# A minibinder against a type 1 glutamine amidotransferase-like domain

The binder covers a patch of the target made of an exposed strand edge, a hydrophobic surface beside it and a lysine-rich helix, with acidic side chains at the far side of the strand. The target is a type 1 glutamine amidotransferase-like domain-containing protein from Acholeplasmataceae, and the sequence may represent just one domain of it.

Target sequence: MINILVSRKSKLLESQMISKIKPMIQPNDKVAILGFSFFEKQIKDKDDWEKYYGVNSEYHNDCELIFTQLGVKKENIVWLNYFSSTKEELIETLSESQILFLPGGAPDEMMERIHEKEITETLEQFNGLIIGSSAGAMIQFNYFHISKDNDYKAFNICDGLGYLKDFSIEVHYKRKKVQKSGMKKASKIFKRDVYILPDDAAIICQNGQITLIDGARKIYHKGKKI

Starting binder sequence: MSSSSERSFSLSELLALLSAILEALDEDDDDDISVHFRGVSFIIRNAKFFDDFGDLLFVFNPSRGRPSYMNPAQLLRYFRRYSRR

Computed backbone of the complex, before any changes:
């Protein structure tokens, strides 16, 4: 299992990221894109979902570009549609796929939708290349925090998919007071190291090794700010 | 993969998480903590305006629309009901 954490999906198109990730991918690998991360206030039904994620949308084209540049055939990129996909279709596509992409958005709502569709165990048992942007990076942990921002009026703690357990991340780190406070709380509650993940950064987890790329770095070590 | 991830989300792990949250609230007087646990969402804060501070919690489940106040023992019983489901 390989876990890739970014704050912005555009990071995956950088030449150094392509060089690191492309060797992890086989020519006939299938990608499942979990279209579950949207905010309810922005996507309320199937028509909204198609506008934002559907064929010819900006988001859809960006994901297509990312995975084709990584060596995946266009026909092997499959979107999982929260509104139209059945539980059986979700499970089948996930079982056939070697790559899982977890998009950005609302990580708490994404987890709620995963539980609602009864695919939690299927996702927890996924063993391949797992790439997540923002919310999709956050839900890869057994527990994660959400620092206060424009969308979250309080500090949040959520259960996640449990691929990663030994550290916490602060996505979109921009040195804001609410983010520094959130990391301090996460350090005390989870009793584990905390890393920042600025918009230009990435973290790769493979074989128990953490590779920090560009602006990614540890801020809390054993509960202590460093 | 096994069901060990579901077993790792046991009652004992929940109690450890709650203990860690209560400890953090004692160190940070003003913050609400929103908790999402097995499809249940609630808010925890110190309810200092009524009592001796770190032992009384404000609990809000948005699905019910009404806040509740609980001591740690009451909160534990509340979660035990959900863990049986």
């Amino acid at each position: 299992m390989i876990n890739i954490l970014v704050s912005r999906k555009s990071k995956l198109l950088e030449s150094q990221m392509i060089s690191k990730i492309k060797p992890m991918i086989q020519p006939n690998d299938k990608v499942a894109i979990l279209g579950f991360s949207f905010f309810e206030k922005q996507i309320k039904d199937k028509d909204d979902w198609e506008k934002y994620y559907g064929v010819n949308s900006e988001y859809h084209n960006d994901c297509e570009l990312i995975f084709t540049q990584l060596g995946v055939k266009k026909e092997n990129i499959v979107w999982l549609n929260y509104f139209s996909s059945t539980k059986e279709e979700l499970i089948e596509t996930l079982s056939e796929s070697q790559i899982l992409f977890l998009p950005g958005g609302a990580p708490d709502e994404m987890m709620e939708r995963i539980h609602e569709k009864e695919i939690t165990e299927t996702l927890e048992q996924f063993n391949g290349l797992i790439i997540g942007s923002s919310a999709g990076a956050m839900i890869q942990f057994n527990y994660f925090h959400i620092s206060k921002d424009n969308d979250y009026k309080a500090f949040n703690i959520c259960d996640g998919l449990g691929y990663l357990k030994d550290f916490s991340i602060e996505v979109h780190y921009k040195r804001k007071k609410v983010q520094k406070s959130g990391m301090k709380k996460a350090s005390k509650i989870f009793k584990r190291d905390v890393y920042i993940l600025p918009d230009d950064a990435a973290i790769i987890c493979q074989n128990g090794q953490i590779t920090l790329i560009d602006g990614a770095r540890k801020i809390y070590h054993k509960g202590k700010k460093i | 993969m096994s069901s060990s991830s579901e077993r790792s989300f046991s009652l004992s792990e929940l109690l450890a998480l709650l203990s860690a949250i209560l400890e953090a609230l004692d160190e940070d007087d003003d913050d609400d903590i929103s908790v999402h646990f097995r499809g249940v969402s609630f808010i925890i804060r110190n309810a200092k305006f009524f009592d001796d501070f770190g032992d009384l919690l404000f609990v809000f489940n948005p699905s019910r629309g009404r806040p509740s106040y609980m001591n740690p023992a009451q909160l534990l019983r509340y979660f035990r009901r959900y863990s049986r489901r």

All structures here are predicted, and every effect comes from comparing computed interfaces, not from measurement.

The binder has 85 residues, so any residue numbered above 100 is the target's. The binder's first strand pairs with target residues F155 to D159. Its first helix lies against Y143, I157 and I189, and the acidic loop after that helix faces K185. Each mutant is built on the baseline, meaning the best design so far, and compared with it.

## The paired strand and its surroundings

The first mutant combines S34F and G39D. S34 forms backbone hydrogen bonds with the target's F155 and I157 and rests against N156, while the loop residue G39 only grazes H115. Set against the baseline, this mutant is predicted to be a weaker binder. The model cannot place it reliably, so there are no new contacts to read. A phenyl ring may crowd the strand pairing, or the loop may need the flexibility of glycine.

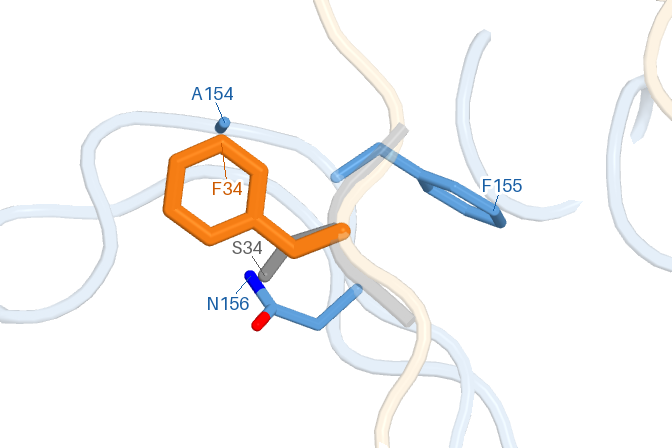
S34F beside target residues A154, F155 and N156, with the old side chain in gray, the new one in orange and the target's residues in blue. In every panel, a dashed line is a polar contact in that particular model; a bond that most other predictions lack is treated as absent in the text.

A20V and H36V come next. A20 sits in the helix against I189. H36 lies against D108, N156 and C158, hydrogen bonds to N156, and pairs through its backbone with I157 and D159. The mutant is expected to show weaker binding than the baseline, and its position on the target is uncertain. Valine cannot make the side-chain hydrogen bond of histidine, and it is a poorer helix former than alanine, so either substitution could be responsible.

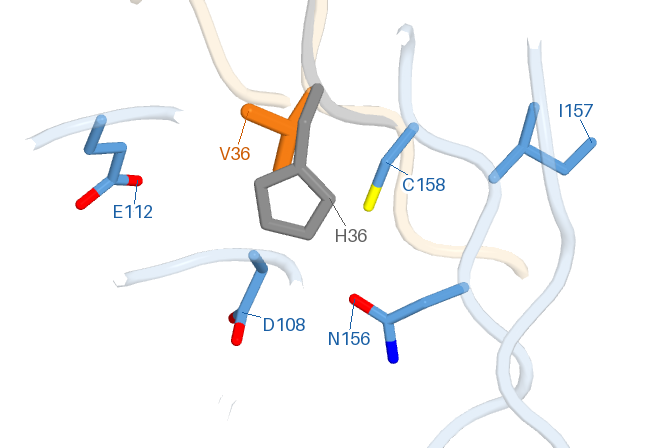
H36V with target residues D108, E112, N156, I157 and C158.

V35E changes a strand residue that only brushes the target's I157. Introduced into the binder, it gives a predicted affinity that is severely compromised. No dependable complex emerges, and so slight a contact hardly explains the loss. Side chains alternate sides along a strand, so position 35 probably faces the hydrophobic region between the binder's helix and the target, where a charge would be costly to bury.

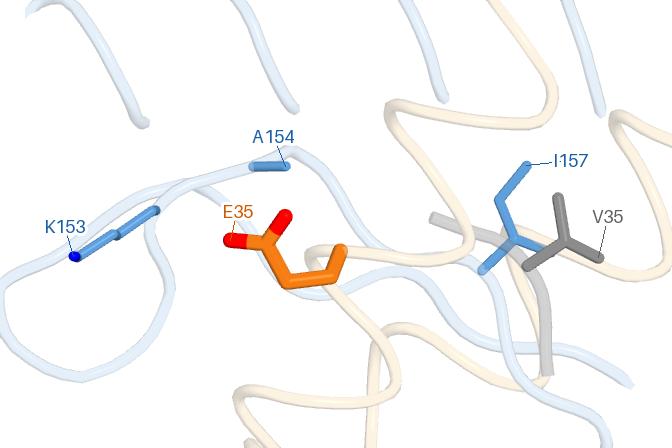
V35E laid onto the earlier design's pose, with target residues K153, A154 and I157.

E27L and R38L replace two charged residues. E27 leans on K188 and forms a salt bridge with it, whereas R38 is in marginal contact with D159. This mutant is one to drop, as it is expected to bind worse. Its docking is unresolved, but each leucine removes a charge that complements the nearby target surface, which may be the cost.

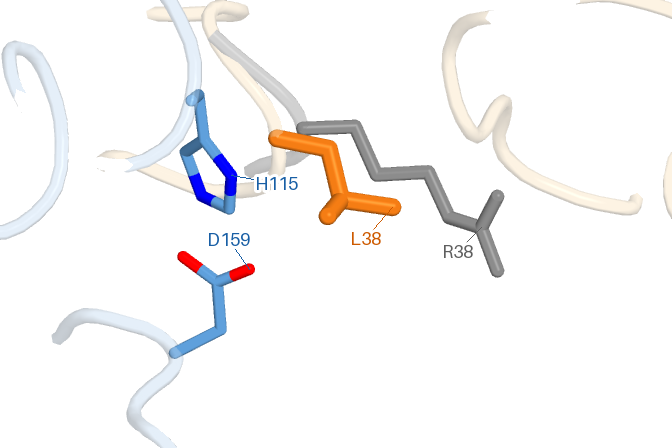
R38L near target residues H115 and D159.

## The N-terminal tail, position 36 and the helix face

M1Q alters the binder's first residue, which has no lasting contact with the target. Next to the baseline, the mutant is computed to be an equivalent binder. Q1 stays clear of the target too. Elsewhere, I21 trades I157 for I189 and I33 loses its contact with I157, shifts that probably reflect a little play in the pose.

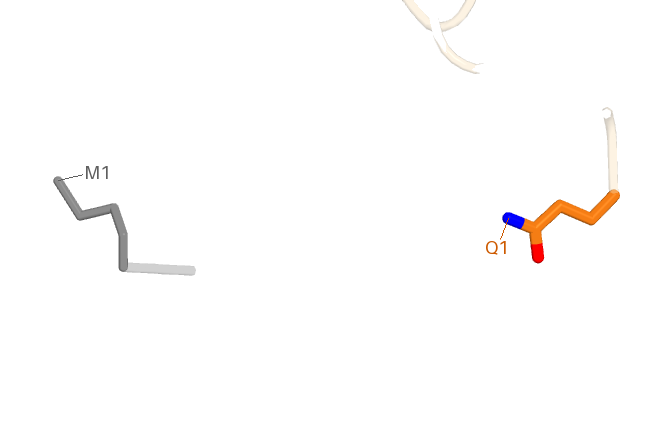
M1Q with the old binder laid onto the new pose, and no target residue close enough to be drawn.

E6Q is paired with H36R. E6 belongs to the free tail, and H36 is the strand residue lying against D108, N156 and C158. The mutant is predicted to bind on a par with the baseline. Q6 finds no partner. R36 keeps the backbone pairing and the contacts with D108 and C158, gives up N156, and forms salt bridges with D108 and E112; I21 also picks up I189. Arginine suits this acidic corner, but its salt bridges may only repay the lost interactions with N156. Neither substitution is carried forward.

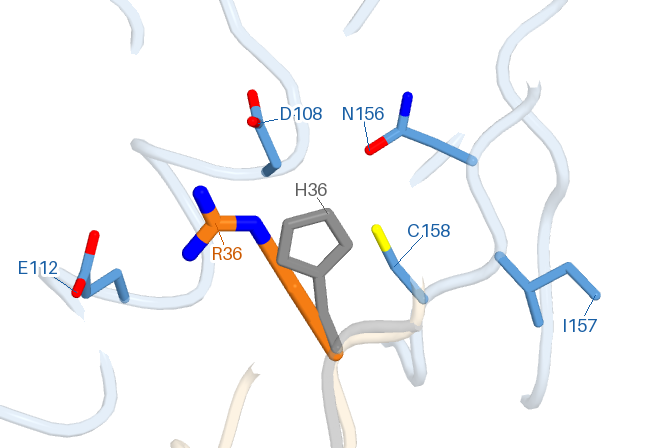
H36R among target residues D108, E112, N156, I157 and C158.

M1L and A20I change the unengaged first residue and the alanine that meets I189. Together they give a modelled affinity that is compromised, with no trustworthy placement. Since position 1 accepted glutamine and lies off the interface, A20I is the likelier cause. As with valine, a β-branched side chain may fit poorly where the helix comes close to I189.

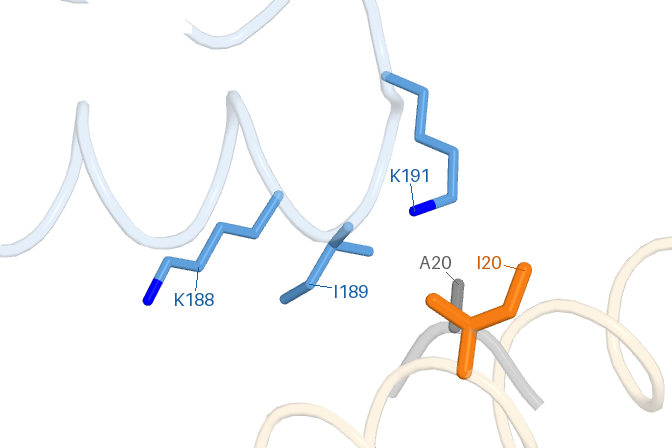
A20I beside target residues K188, I189 and K191.

## The flanking loops and the hydrophobic patch

D31E and G39F fall in the loops at either end of the strand. D31 forms a salt bridge with K185, and G39 is just within reach of H115. This is another to drop, with much worse binding predicted. The model settles on no clear arrangement. Glutamate preserves the charge at 31, so suspicion falls on G39F, which puts a large ring where there was no side chain.

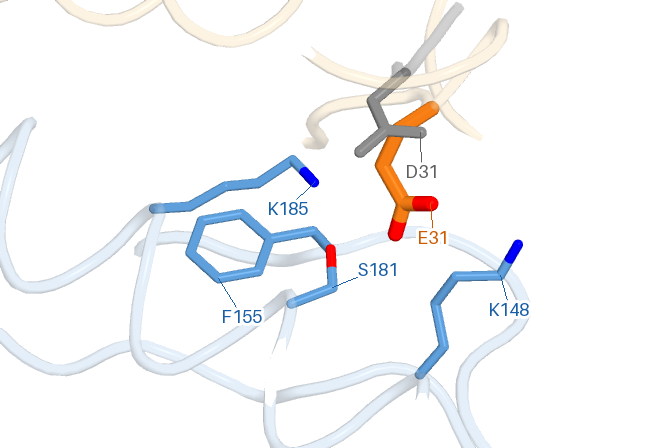
D31E with target residues K148, F155, S181 and K185.

L17E and I21P change two helix residues, which lie against the target's Y143 and I157 respectively. Compared with the baseline, the mutant is predicted to be a weaker binder, and it has no well-defined binding mode. Both substitutions are plausible causes: glutamate brings charge to a hydrophobic contact, and proline interrupts the helix's backbone hydrogen bonds.

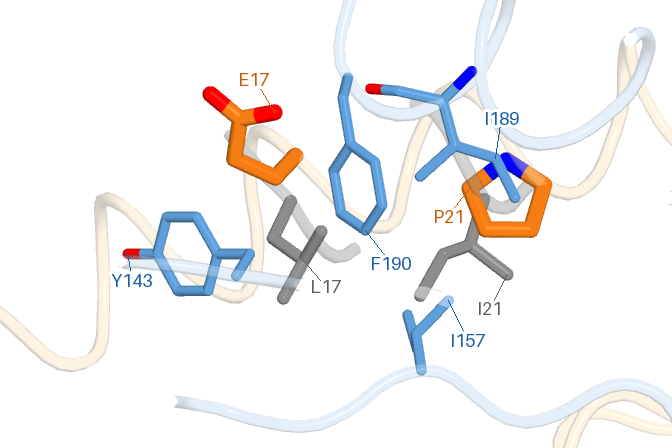
L17E and I21P facing target residues Y143, I157, I189 and F190.

D28T is combined with S34D. D28 shares K185 with D31 as a salt-bridge partner, and S34 pairs with the target strand next to N156. The mutant is expected to bind far more weakly than the baseline. Its contacts cannot be assigned with confidence. Threonine gives up the loop's charge at 28, and aspartate is a poor strand former, so two parts of the interface may suffer at once.

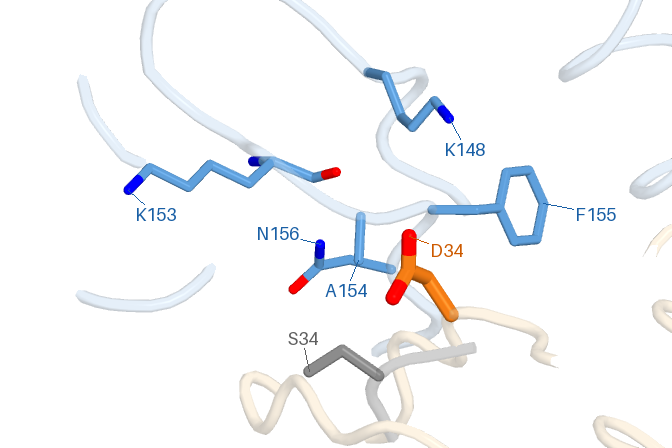
S34D laid onto the earlier design's pose, with target residues K148, K153, A154, F155 and N156.

## The approach to Y143 and the strand side chains

E6L places a hydrophobic residue at a tail position that makes no steady contact. Introduced into the binder, it gives a predicted affinity that is conserved. L6 also stays off the target, and the only gain is I21 reaching I189. With glutamate, glutamine and leucine all unengaged, position 6 appears to matter little.

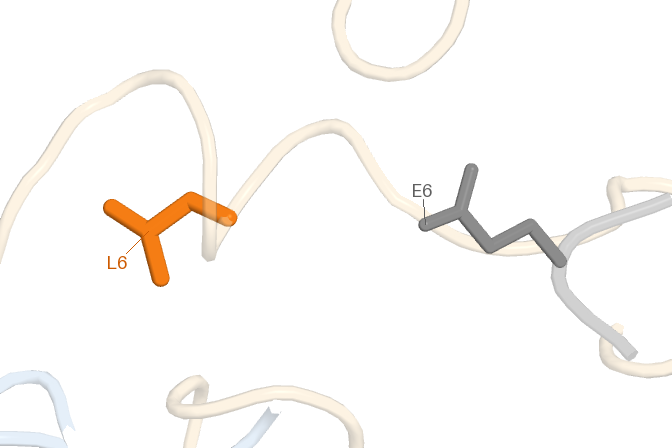
E6L with the old binder laid onto the new pose, and no target residue near enough to be drawn.

F9L and S34G follow. F9, in the loop before the helix, has no consistent partner, while S34 makes its backbone bonds and touches N156. The prediction is no gain, no loss. L9 now rests on Y143, and G34 keeps the backbone bonds to F155 and I157 but no longer touches N156. The binder's R7 also reaches E124, and its F37 reaches I157. These gains may offset the loss at 34, where the pairing evidently survives without a side chain. The baseline is unchanged.

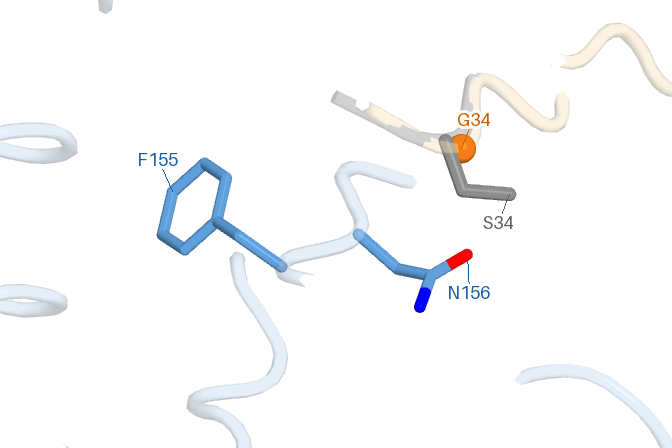
S34G beside target residues F155 and N156.

L17E returns, now with E27A. The original residues contact Y143 and K188 respectively. Set against the baseline, the mutant is expected to be a weaker binder, and the model finds no convincing fit. Both mutants carrying L17E lose ground, which suggests that the surface around Y143 disfavors an acid at 17, though the missing salt bridge at 27 could contribute here.

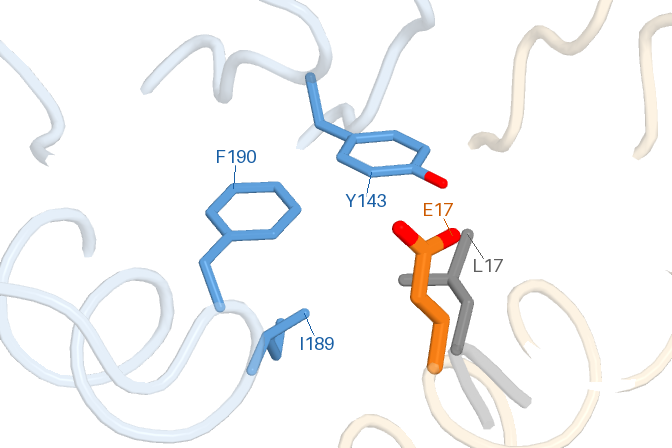
L17E near target residues Y143, I189 and F190.

A20V is tried with H36F, again changing the I189 contact and the histidine beside D108, N156 and C158. This mutant is predicted to show much weaker binding than the baseline, and its pose is unreliable. It fares worse than A20V with H36V, so phenylalanine seems even less suitable than valine at 36. Histidine and arginine both work there, implying that the site prefers a hydrogen-bond donor to purely nonpolar bulk.

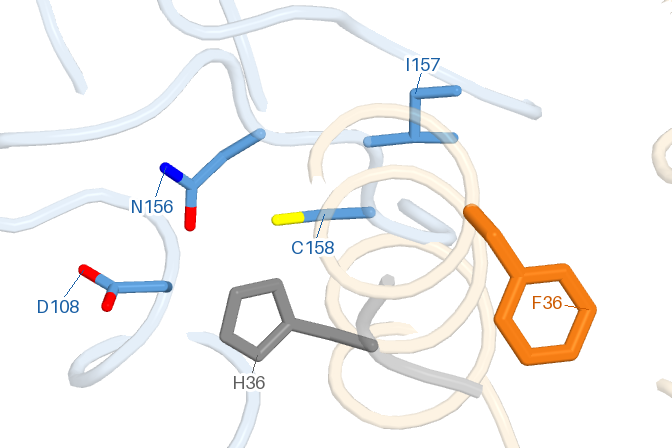
H36F laid onto the earlier design's pose, with target residues D108, N156, I157 and C158.

## The lysine-rich helix and the rim of the site

E27D and D31E exchange the lengths of two acids, whose salt-bridge partners are K188 and K185 respectively. The swap gives a computed affinity that is conserved, and it is not retained. The shorter D27 loses touch with the target, while the longer E31 bridges both K148 and K185. One change may balance the other. The tolerance of D31E here also strengthens the case against G39F in the earlier pairing.

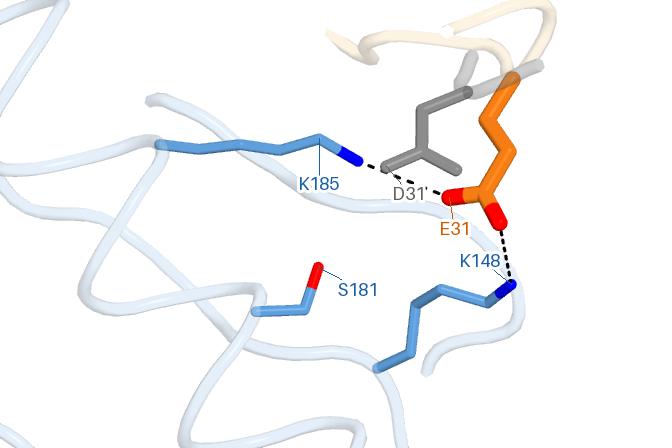
D31E with target residues K148, S181 and K185.

A24Y enlarges a helix residue that touches only I189. This mutant is a keeper: it is predicted to bind far better, and it becomes the baseline. Y24 lies against K185, K188 and I189, while H36 loses its packing against N156. The ring probably fills space that alanine left empty, covering the isoleucine and the hydrocarbon stems of the lysines while leaving their charged tips free.

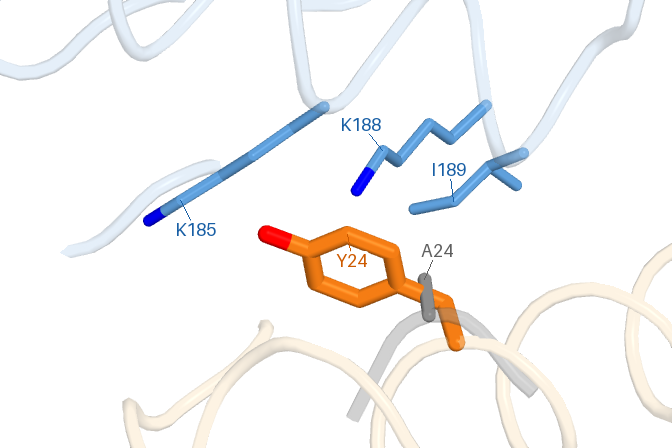
A24Y against target residues K185, K188 and I189.

F9R and S34V are added to the A24Y design. F9 has no steady contact, and S34, besides its backbone pairing, now both touches and hydrogen bonds to N156. Set against this baseline, the mutant is predicted to be a stronger binder, and both substitutions are kept. R9 forms a salt bridge with E124, lies against Y143 and D159, and hydrogen bonds to the backbone of G160. V34 loses the hydrogen bond to N156 but keeps the packing and the backbone pairing, and H36 settles against N156 again. Arginine seems well matched to this aromatic and acidic rim, and valine favors strand geometry, but their shares of the gain cannot be separated.

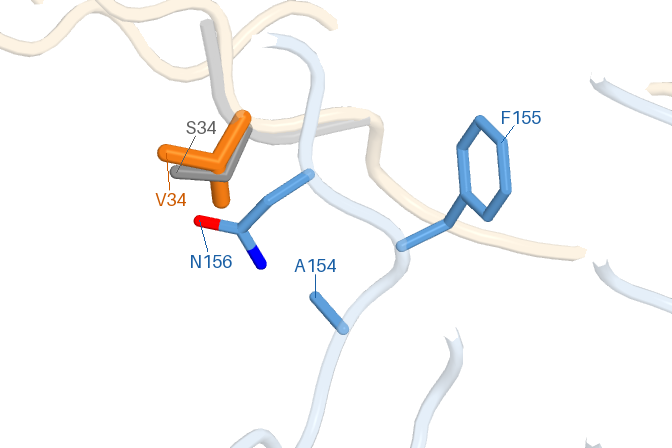
S34V beside target residues A154, F155 and N156.

## The whole interface

The best design carries F9R, A24Y and S34V. It is predicted to bind far better than the start, and its interface is modelled with confidence.

Final binder sequence: MSSSSERSRSLSELLALLSAILEYLDEDDDDDIVVHFRGVSFIIRNAKFFDDFGDLLFVFNPSRGRPSYMNPAQLLRYFRRYSRR

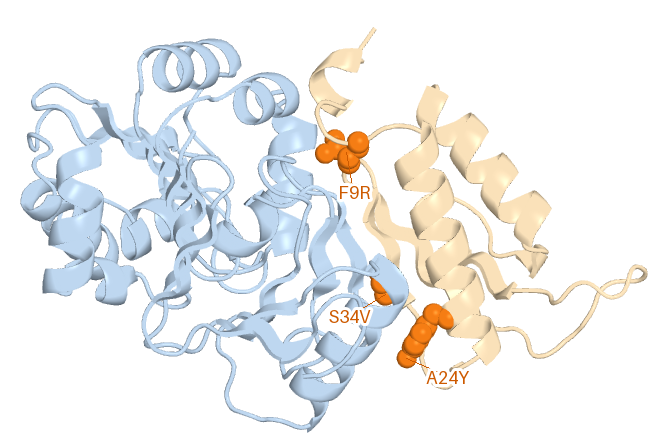
The final complex, with the target in pale blue, the binder in pale orange and the side chains that differ from the start as orange spheres.

The predictions favor an intact strand pairing, with binder residues 34 and 36 bonded through their backbones to the target's F155, I157 and D159. Position 34 accepts serine, glycine or valine, position 35 should stay nonpolar, and position 36 suits histidine or arginine next to D108.

On the helix, they favor hydrophobic L17 and I21 over Y143, F190 and I157, a small alanine at 20, and tyrosine at 24 against K185, K188 and I189, the clearest single gain. Around the edge, they favor complementary charge: acids at 28 and 31 for K148, K185 and K188, and arginine at 9 for E124. Positions 1 and 6 offer little.

The substitution most clearly disfavored is glutamate at 35. On the weaker evidence of double mutants, the predictions also argue against an acid at 17, β-branching at 20, proline at 21, removing the charge at 27, 28 or 38, phenylalanine or aspartate at 34, nonpolar residues at 36 and replacing G39.